Questions and answers on a designed binder for a PTS EIIA domain

At the centre of this site sits a histidine, on a strand, in the place where proteins of this family carry a phosphate group. The target is the PTS EIIA type-1 domain-containing protein from Faecalibaculum, and the binder is a small helical protein of 86 residues.

Target sequence: MSWFRKKKKETGEVRAVVGGTYVEQEKLPDPVFSQGMMGPAFGIDPTSGNVTAPFDGTVSMMFPTGHALGLTRSDGLELLVHIGVDTVNLNGEGFQAQVKEGQPVKQGDLLVKFDPALVRSRNLSPVVICAFTSELRSCSSCVHGEQVRAGGVLFEASATE

Starting binder sequence: MKFLEKFLDFIEELRKFIEEKIKSENKRKKLYEALEKLVEEAKKDPKEFKKKLRRKFKERYMVILPGEEGIQAYELFKKFKEELKQ

Predicted structure:
């Protein structure tokens, strides 16, 4: 008999997809996201280009250019990950998808490698934007300060009760 | 049926929007491809597609249109959604 209690993984956690500086919705450099048209949103101004899964789920959409993907969690929560602003115009330059549409992923799995320096060199923002595209039943922030680490808990969010 | 007819009319409105407003050849090409996928999915299973309409539009189309063109496209989508309510 094991004396060690397995640490319960919170199924409602939404973790940072990259490390960097947290950007609140109203300050996102794209009015579609900053005005909430895609749903509640936030960003991370990244320190590296390794974009990782914020929770266990399925890649419900993967854009061929690698700049955007959708994730669906088992409770029905859907998260759009949009890497940079207007980065579809790079036609995949500087982006390498690590997963395919339909693929199951675990929190921390690498989804996309991209080059933030390349994005900046093209006068585009490399901010990684996350938008809750499904209806939220509850969402509470765990963000403290401006700096976030990859895989750090940002939110507790539920799509259903 | 009636949903699919209205949806296809909306798609034609978006094609017109793309021709008139989107200057980038690359973006236009990607937007047309997105519309084709949306039409394919809507024809395959209209009831299921209707249930996911907002989600599908955002994921397939809106990710291509940042900025002011994105705002304009979203306003067209809102108008279409309102027409569906009768």
């Amino acid at each position: 008999m094991s004396w060690f209690r397995k640490k319960k993984k919170e199924t409602g956690e939404v973790r940072a997809v990259v490390g960097g500086t947290y950007v609140e919705q109203e300050k996102l450099p794209d009015p579609v996201f900053s005005q909430g048209m895609m749903g509640p949103a936030f960003g991370i101004d990244p320190t590296s280009g390794n974009v990782t899964a914020p929770f266990d789920g399925t890649v419900s959409m993967m854009f061929p250019t690698g700049h955007a993907l959708g994730l669906t969690r088992s409770d029905g929560l859907e998260l759009l990950v949009h890497i940079g602003v207007d980065t579809v115009n790079l036609n995949g330059e500087g982006f390498q998808a690590q997963v395919k549409e339909g693929q199951p992923v675990k929190q921390g799995d690498l989804l996309v490698k991209f080059d933030p320096a390349l994005v900046r060199s093209r006068n585009l923002s490399p901010v990684v934007i996350c938008a809750f595209t499904s209806e939220l039943r509850s969402c509470s922030s765990c963000v403290h300060g401006e700096q976030v680490r990859a895989g750090g808990v940002l939110f507790e969010a539920s799509a259903t009760e | 049926m009636k949903f699919l007819e209205k949806f296809l009319d909306f798609i034609e409105e978006l094609r017109k929007f793309i021709e008139e407003k989107i200057k980038s050849e690359n973006k236009r090409k990607k937007l047309y491809e997105a519309l084709e996928k949306l039409v394919e999915e809507a024809k395959k299973d209209p009831k299921e597609f209707k249930k996911k309409l907002r989600r599908k539009f955002k994921e397939r189309y809106m990710v291509i249109l940042p900025g002011e063109e994105g705002i304009q496209a979203y306003e067209l989508f809102k108008k279409f959604k309102e027409e569906l309510k009768q």

What surrounds that histidine, His82 of the target? Nearby lie the target's Phe63, Ala68, Leu80 and Val88, which make a largely nonpolar floor. Acidic residues stand around it: Asp30, Glu78, Asp86 and Glu101. To one side, Pro31, Val32, Met37 and Met38 offer a second greasy patch.

How does the starting binder meet this surface? Val63, on its third helix, packs on the floor, and its backbone hydrogen-bonds to the target's His67 and His82. Arg55 and Arg60 on the same helix pair with Glu78 and Glu101. Lys27 and Lys30 on the second helix face Asp86 and Val88, while Ile71 and Tyr74 on the fourth cover Pro31 and Met37.

How are the answers reached? By computation alone: a model predicts each structure and its interface is scored, with no laboratory assay behind any verdict. Each mutant is compared with the parent sequence, meaning the best design so far.

1. Determine whether binding rises after three edits made together: leucine in place of Ser24, isoleucine in place of Glu59 and glutamine in place of Ile71. No, it is predicted to fall, and the parent sequence stays. In the parent, Ser24 only grazes the target's Asn89, Glu59 packs on Met61 with its charge uncomfortably near Glu78, and Ile71 packs on Pro31 and Met37. The mutant gets no reliable predicted placement, so its new contacts cannot be read. Polar glutamine is probably a poorer match than isoleucine for a greasy patch, but the three edits cannot be told apart.

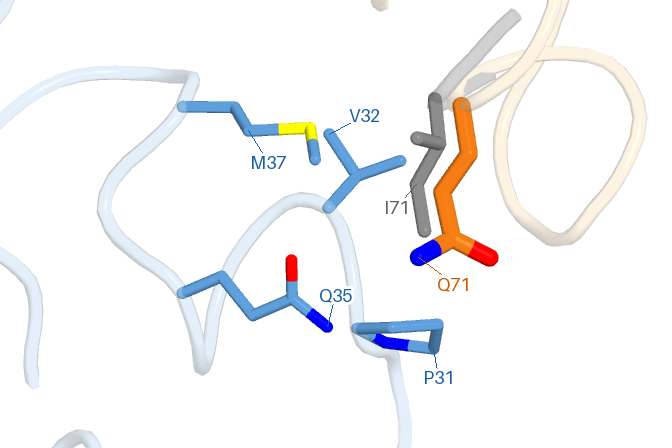
Glutamine in place of the binder's Ile71, with the old side chain in gray, the new one in orange and the target's Pro31, Val32, Gln35 and Met37 in blue. These views use one predicted model apiece and draw its polar contacts as dashes; only those that persist from model to model count as bonds in the text.

2. Tell me whether tryptophan in place of Arg55, together with glycine in place of Pro66, affects how the binder binds the target. It seems to: binding is predicted to weaken, and the parent sequence is kept. Arg55 packs on the target's Glu78 and forms a salt bridge with it; Pro66, in a loop, lightly touches Asp30 and Asp86. Tryptophan carries no charge to answer Glu78, which may be part of the cost. The glycine could contribute too, and the model offers no dependable pose to settle it.

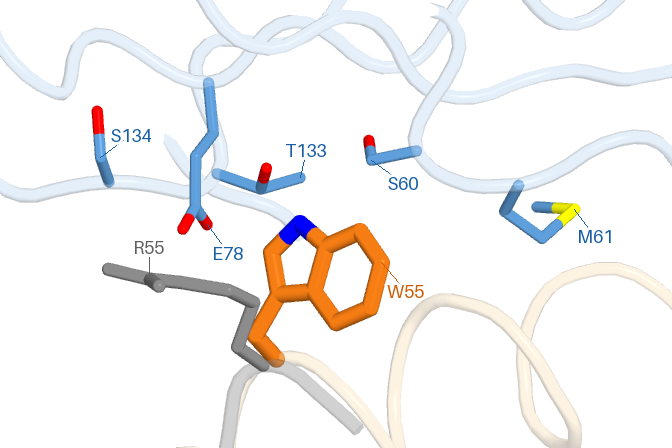
Tryptophan in place of the binder's Arg55, shown with the target's Ser60, Met61, Glu78, Thr133 and Ser134.

3. Does phenylalanine in place of Tyr74 compromise recognition of the target? Yes, recognition is predicted to be compromised, so the parent sequence is unchanged. Tyr74 sits on the fourth helix and packs on the target's Met37. The edit removes only a hydroxyl group and keeps the aromatic ring, and no hydrogen bond from that hydroxyl to the target is seen in the parent. The contacts therefore do not explain the loss, and the mutant's own placement is too uncertain to help.

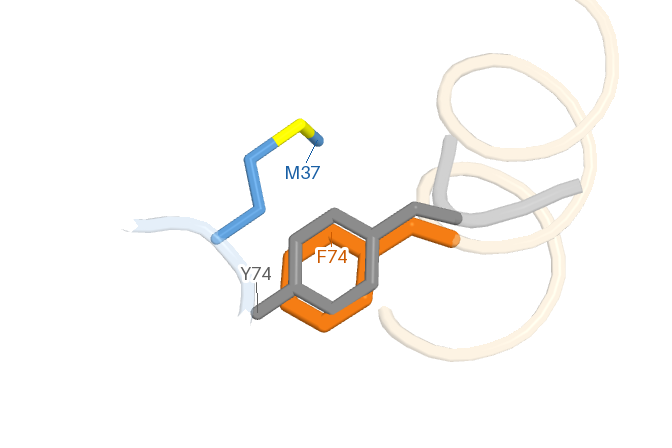
Phenylalanine in place of the binder's Tyr74, beside the target's Met37.

4. Up, down, or flat: binding after tyrosine in place of Met62 and leucine in place of Ile64? Down, by prediction, and the parent sequence stands. Both residues lie on the third helix. Met62 packs on the target's Val32 and Met38, and Ile64 on Phe63. Leucine is about as large and as nonpolar as isoleucine, whereas tyrosine brings a bulky ring and a polar hydroxyl to a spot held by a flexible methionine. That makes the tyrosine the likelier problem, but no mutant here separates the two.

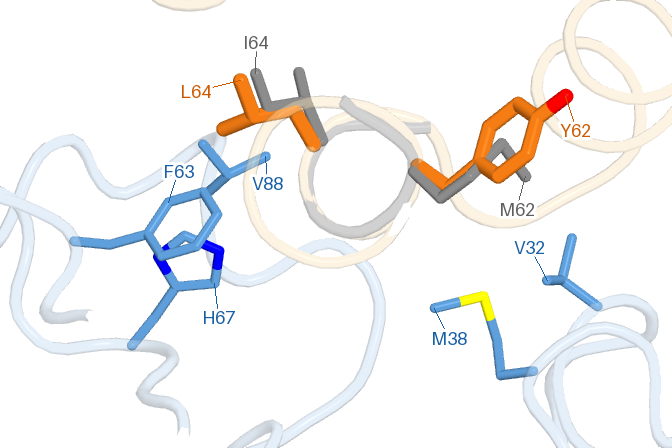
Leucine in place of the binder's Ile64 and tyrosine in place of Met62, with the target's Val32, Met38, Phe63, His67 and Val88.

5. Determine whether binding rises after phenylalanine in place of Glu59 and methionine in place of Arg60. No, it is expected to fall, and the parent sequence carries on. Glu59 packs on the target's Met61 but sits close to the like-charged Glu78. Arg60 forms a salt bridge with Glu101. Methionine cannot keep that charge pairing, a plausible reason for the loss, though the phenylalanine arrives at the same time and its share is unknown.

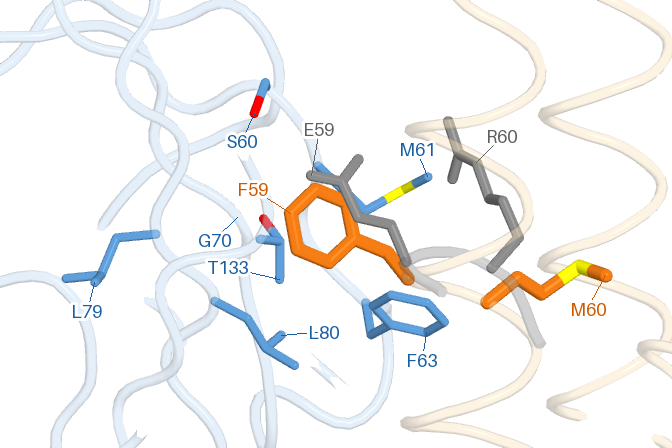
Phenylalanine in place of the binder's Glu59 and methionine in place of Arg60, near the target's Ser60, Met61, Phe63, Gly70, Leu79, Leu80 and Thr133.

6. Tell me whether threonine in place of Lys27, asparagine in place of Arg55 and threonine in place of Ile71 affect, as a set, how the binder binds the target. They seem to: binding is predicted to weaken, and the parent sequence remains. Lys27 forms a salt bridge with the target's Asp86, Arg55 forms one with Glu78, and Ile71 packs on Pro31 and Met37. The set removes two positive charges that face acids and shortens a nonpolar side chain. Any of these could hurt, and the mutant does not show which does.

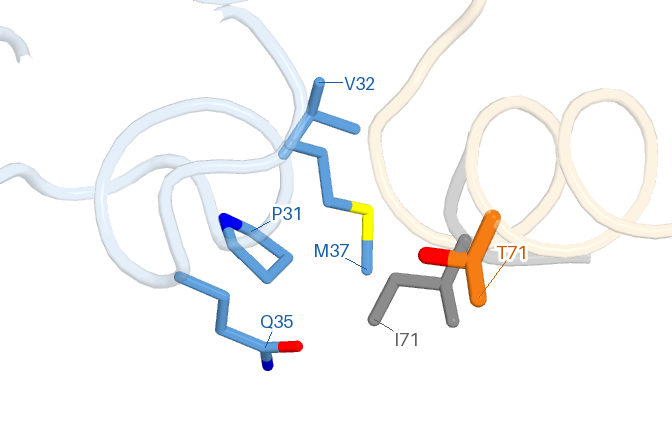
Threonine in place of the binder's Ile71, with the target's Pro31, Val32, Gln35 and Met37.

7. Does asparagine in place of Lys27, paired with lysine in place of Glu59, compromise recognition of the target? Yes, the prediction is that recognition suffers, and the parent sequence is retained. On paper the second edit looks helpful, since it replaces a negative charge near the target's Glu78 with a positive one. The first gives up the salt bridge to Asp86, which may offset any such benefit. With no trustworthy pose for the mutant, that balance stays a guess.

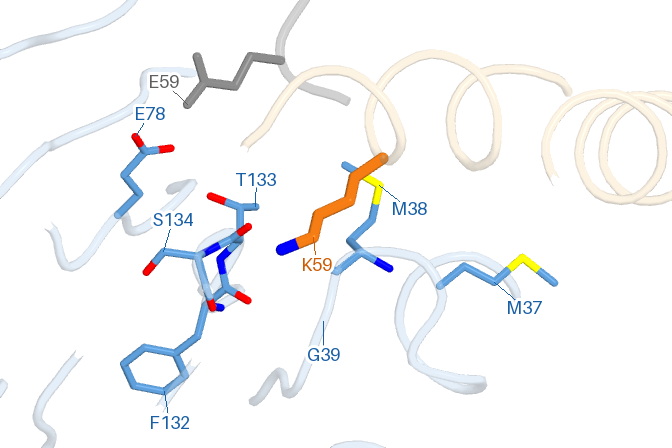
Lysine in place of the binder's Glu59, laid onto the earlier design's pose, with the target's Met37, Met38, Gly39, Glu78, Phe132, Thr133 and Ser134.

8. Up, down, or flat: binding after phenylalanine in place of Val63 and alanine in place of Gly67? Down, according to the model, and the parent sequence is not replaced. Val63 packs on the target's Phe63, Ala68, Leu80 and His82, and its backbone hydrogen-bonds to His67 and His82. Gly67, in the loop that follows, reaches Asp30 through its own backbone. Phenylalanine is much larger than valine, so crowding in this enclosed spot is a reasonable suspicion, but the alanine may matter as well.

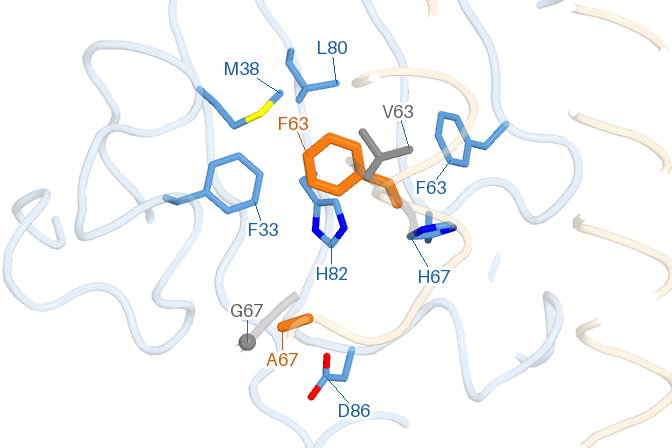
Phenylalanine in place of the binder's Val63 and alanine in place of Gly67, with the target's Phe33, Met38, Phe63, His67, Leu80, His82 and Asp86.

9. Determine whether binding rises after asparagine in place of Lys30, tyrosine in place of Val63 and tryptophan in place of Ile71. No, it is predicted to fall, and the parent sequence holds. Lys30 packs on the target's Val88 and hydrogen-bonds to Asn91, Val63 packs against the floor around His82, and Ile71 covers Pro31 and Met37. Tyrosine, like phenylalanine, is far bulkier than valine and may not fit where Val63 does. Three simultaneous edits leave the blame undivided.

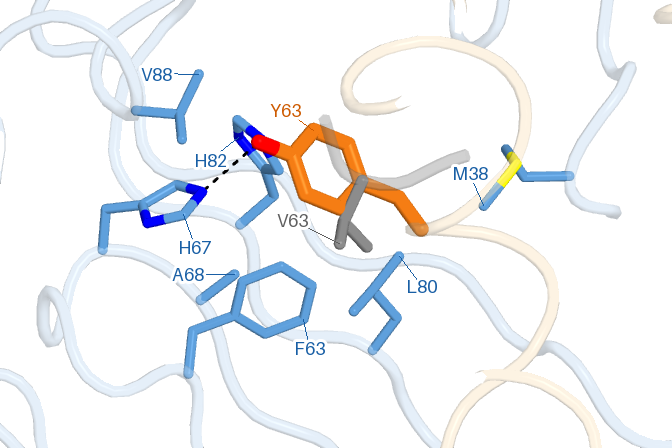
Tyrosine in place of the binder's Val63, with the target's Met38, Phe63, His67, Ala68, Leu80, His82 and Val88.

10. Tell me whether leucine in place of Arg60 affects how the binder binds the target. It seems to: binding is predicted to weaken, and the parent sequence stays in place. This edit stands alone, so the effect belongs to it. Arg60 forms a salt bridge with the target's Glu101. Leucine has no charge, and losing that pairing is the simplest explanation.

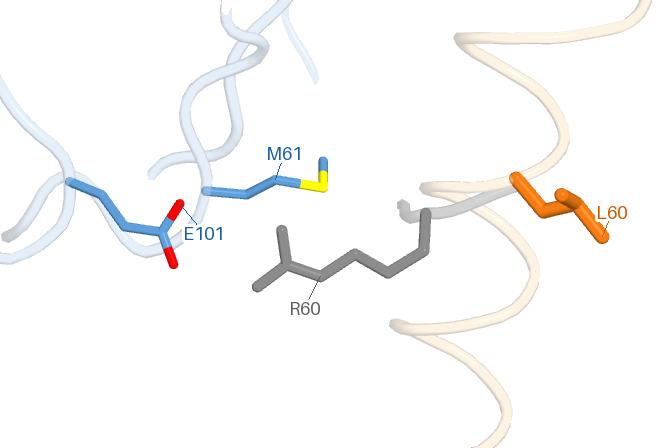
Leucine in place of the binder's Arg60, near the target's Met61 and Glu101.

11. Does a mutant with glutamine in place of Lys27, tyrosine in place of Lys30 and leucine in place of Lys81 compromise recognition of the target? No, recognition is predicted to improve by a large margin, and this mutant becomes the parent sequence. Lys27 loses its salt bridge with Asp86, and Gln27 makes only slight contact with Asn89. Tyr30 packs on the target's Phe63, Thr65 and Val88, where Lys30 packed on Val88 alone, and still hydrogen-bonds to Asn91. Residue 81 has no steady contact with the target before or after. Elsewhere Glu59 gains a hydrogen bond to Ser60, while Gly67 loses its backbone bond to Asp30. The aromatic ring's broader nonpolar cover is the likeliest source of the gain, though the edits are not tested apart.

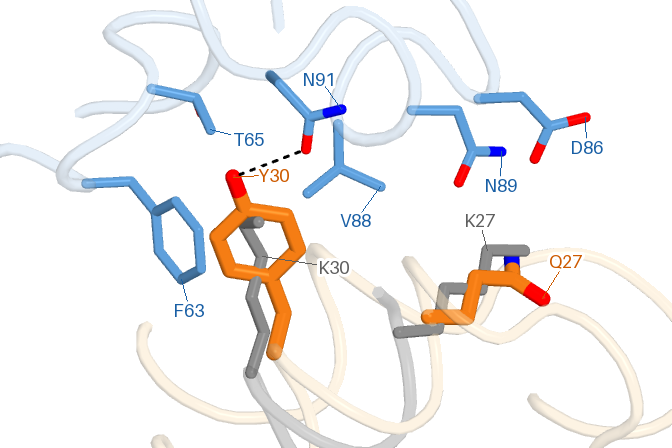
Tyrosine in place of the binder's Lys30 and glutamine in place of Lys27, with the target's Phe63, Thr65, Asp86, Val88, Asn89 and Asn91.

12. Up, down, or flat: binding after tyrosine in place of Asn26 and phenylalanine in place of Tyr74? Up, by prediction, and the mutant is carried forward as the parent sequence. Asn26 hydrogen-bonds to the backbone of the target's Asn89; Tyr26 instead packs on Asn89 and Asn91. Phe74 keeps the packing on Met37. Ser24 gains a hydrogen bond to Asn89, Gln27 now packs on that residue too, and Pro66 packs on Asp30. A larger side chain at 26 may help by covering more surface. The phenylalanine looked unfavorable alone in the starting design, so its effect in this new setting is unclear.

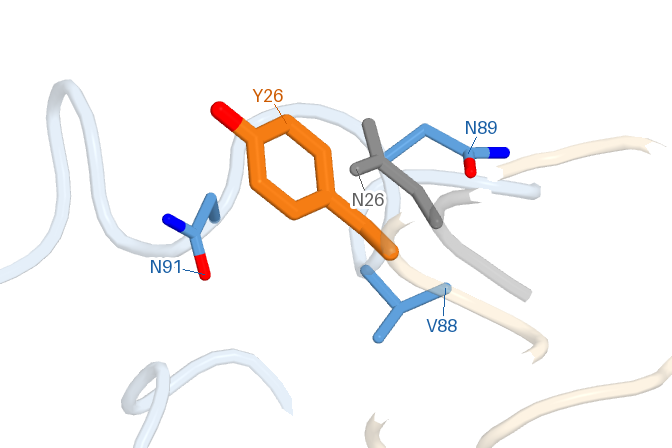
Tyrosine in place of the binder's Asn26, with the target's Val88, Asn89 and Asn91.

13. Determine whether binding rises after glutamine in place of Glu68. No, it is predicted to stay flat, and the parent sequence is kept. Glu68, on the fourth helix, brushes the target's Pro31, and Gln68 does the same. The edit removes a negative charge while keeping a similar size. With so little contact at stake, a negligible effect is unsurprising.

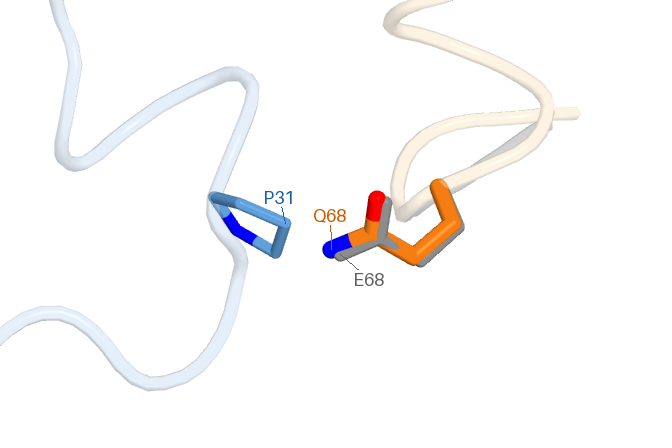
Glutamine in place of the binder's Glu68, beside the target's Pro31.

14. Tell me whether serine in place of Pro66 affects how the binder binds the target. It seems to: binding is predicted to improve, and the mutant takes over as the parent sequence. Pro66 packs on the target's Asp30, whereas Ser66 forms a hydrogen bond to Asp86, the acid that lost its lysine partner when Gln27 came in. Met62 stops packing on Val32, so the change is not all gain. A small polar side chain probably suits this acidic edge better than proline does.

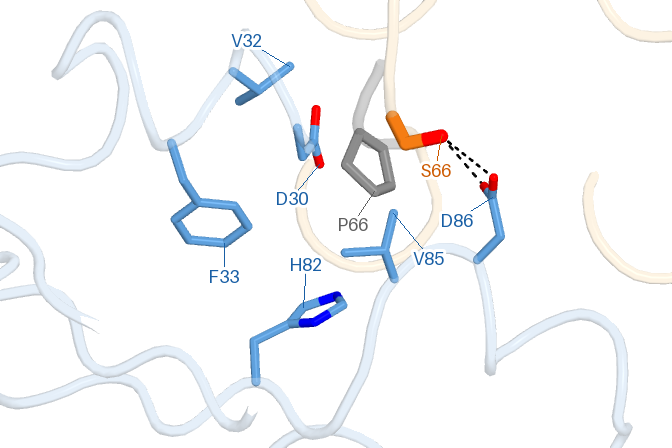
Serine in place of the binder's Pro66, with the target's Asp30, Val32, Phe33, His82, Val85 and Asp86.

15. Does methionine in place of Ile71 compromise recognition of the target? No, recognition is predicted to be essentially unaffected, and the parent sequence stays as it is. Ile71 packs on the target's Pro31 and Met37, and Met71 packs on the same two. Both side chains are nonpolar and of similar size, which fits the flat result.

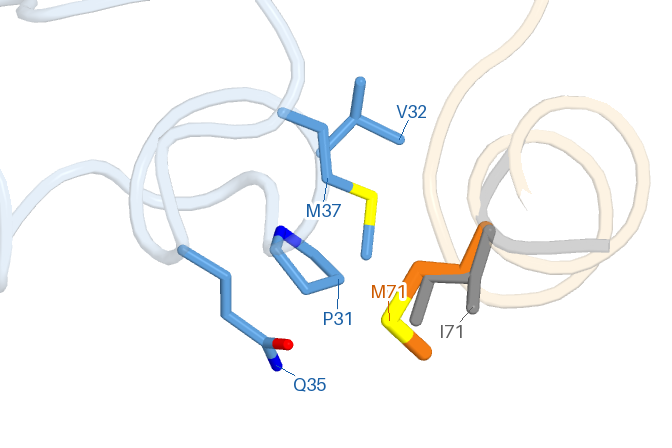
Methionine in place of the binder's Ile71, with the target's Pro31, Val32, Gln35 and Met37.

Which design is best overall? It is the one that gains serine at position 66, which also carries Tyr26, Gln27, Tyr30, Phe74 and Leu81. It is predicted to bind far better than the starting design, with a confidently modelled interface.

Final binder sequence: MKFLEKFLDFIEELRKFIEEKIKSEYQRKYLYEALEKLVEEAKKDPKEFKKKLRRKFKERYMVILSGEEGIQAFELFKKFLEELKQ

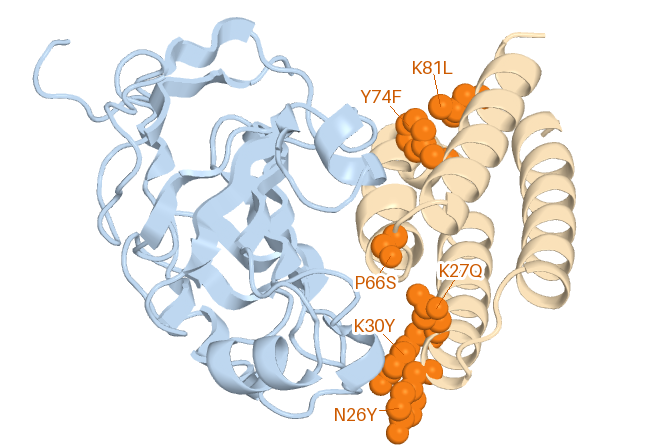
The whole final complex, with the target in pale blue, the binder in pale orange and the side chains that differ from the start as orange spheres.

What does this target want from a binder? For the floor around the target's His82, the predictions favor a compact nonpolar residue: valine at 63 stays throughout, and both mutants with a larger ring there do worse, though each carries other edits. Beside it, at position 30, they favor tyrosine, which covers Phe63, Thr65 and Val88 and bonds to Asn91. Tyrosine at 26 and glutamine at 27 add cover over Asn89 and Asn91, but both arrived in company.

What do the acids want? Arginine at 60 to meet Glu101 is the clearest case, since leucine alone weakens predicted binding. Arginine at 55 pairs with Glu78, and both mutants without it fall, again with other edits present. Asp86 is less strict: the design improves greatly even as the lysine facing it goes, and serine at 66 later gives it a hydrogen bond.

What suits the patch at Pro31 and Met37? A nonpolar side chain of middle size at 71: isoleucine and methionine rank alike, while glutamine, threonine and tryptophan appear only in weaker mutants that carry other edits. Position 74 should stay aromatic, though which ring is better seems to depend on the rest of the design.

What is best avoided? Giving up the arginine at 60, first of all, and probably the one at 55, as well as crowding position 63. Glu59 is also best left alone: despite its closeness to Glu78, every mutant that replaces it falls, always alongside another edit, and in the final design it hydrogen-bonds to Ser60.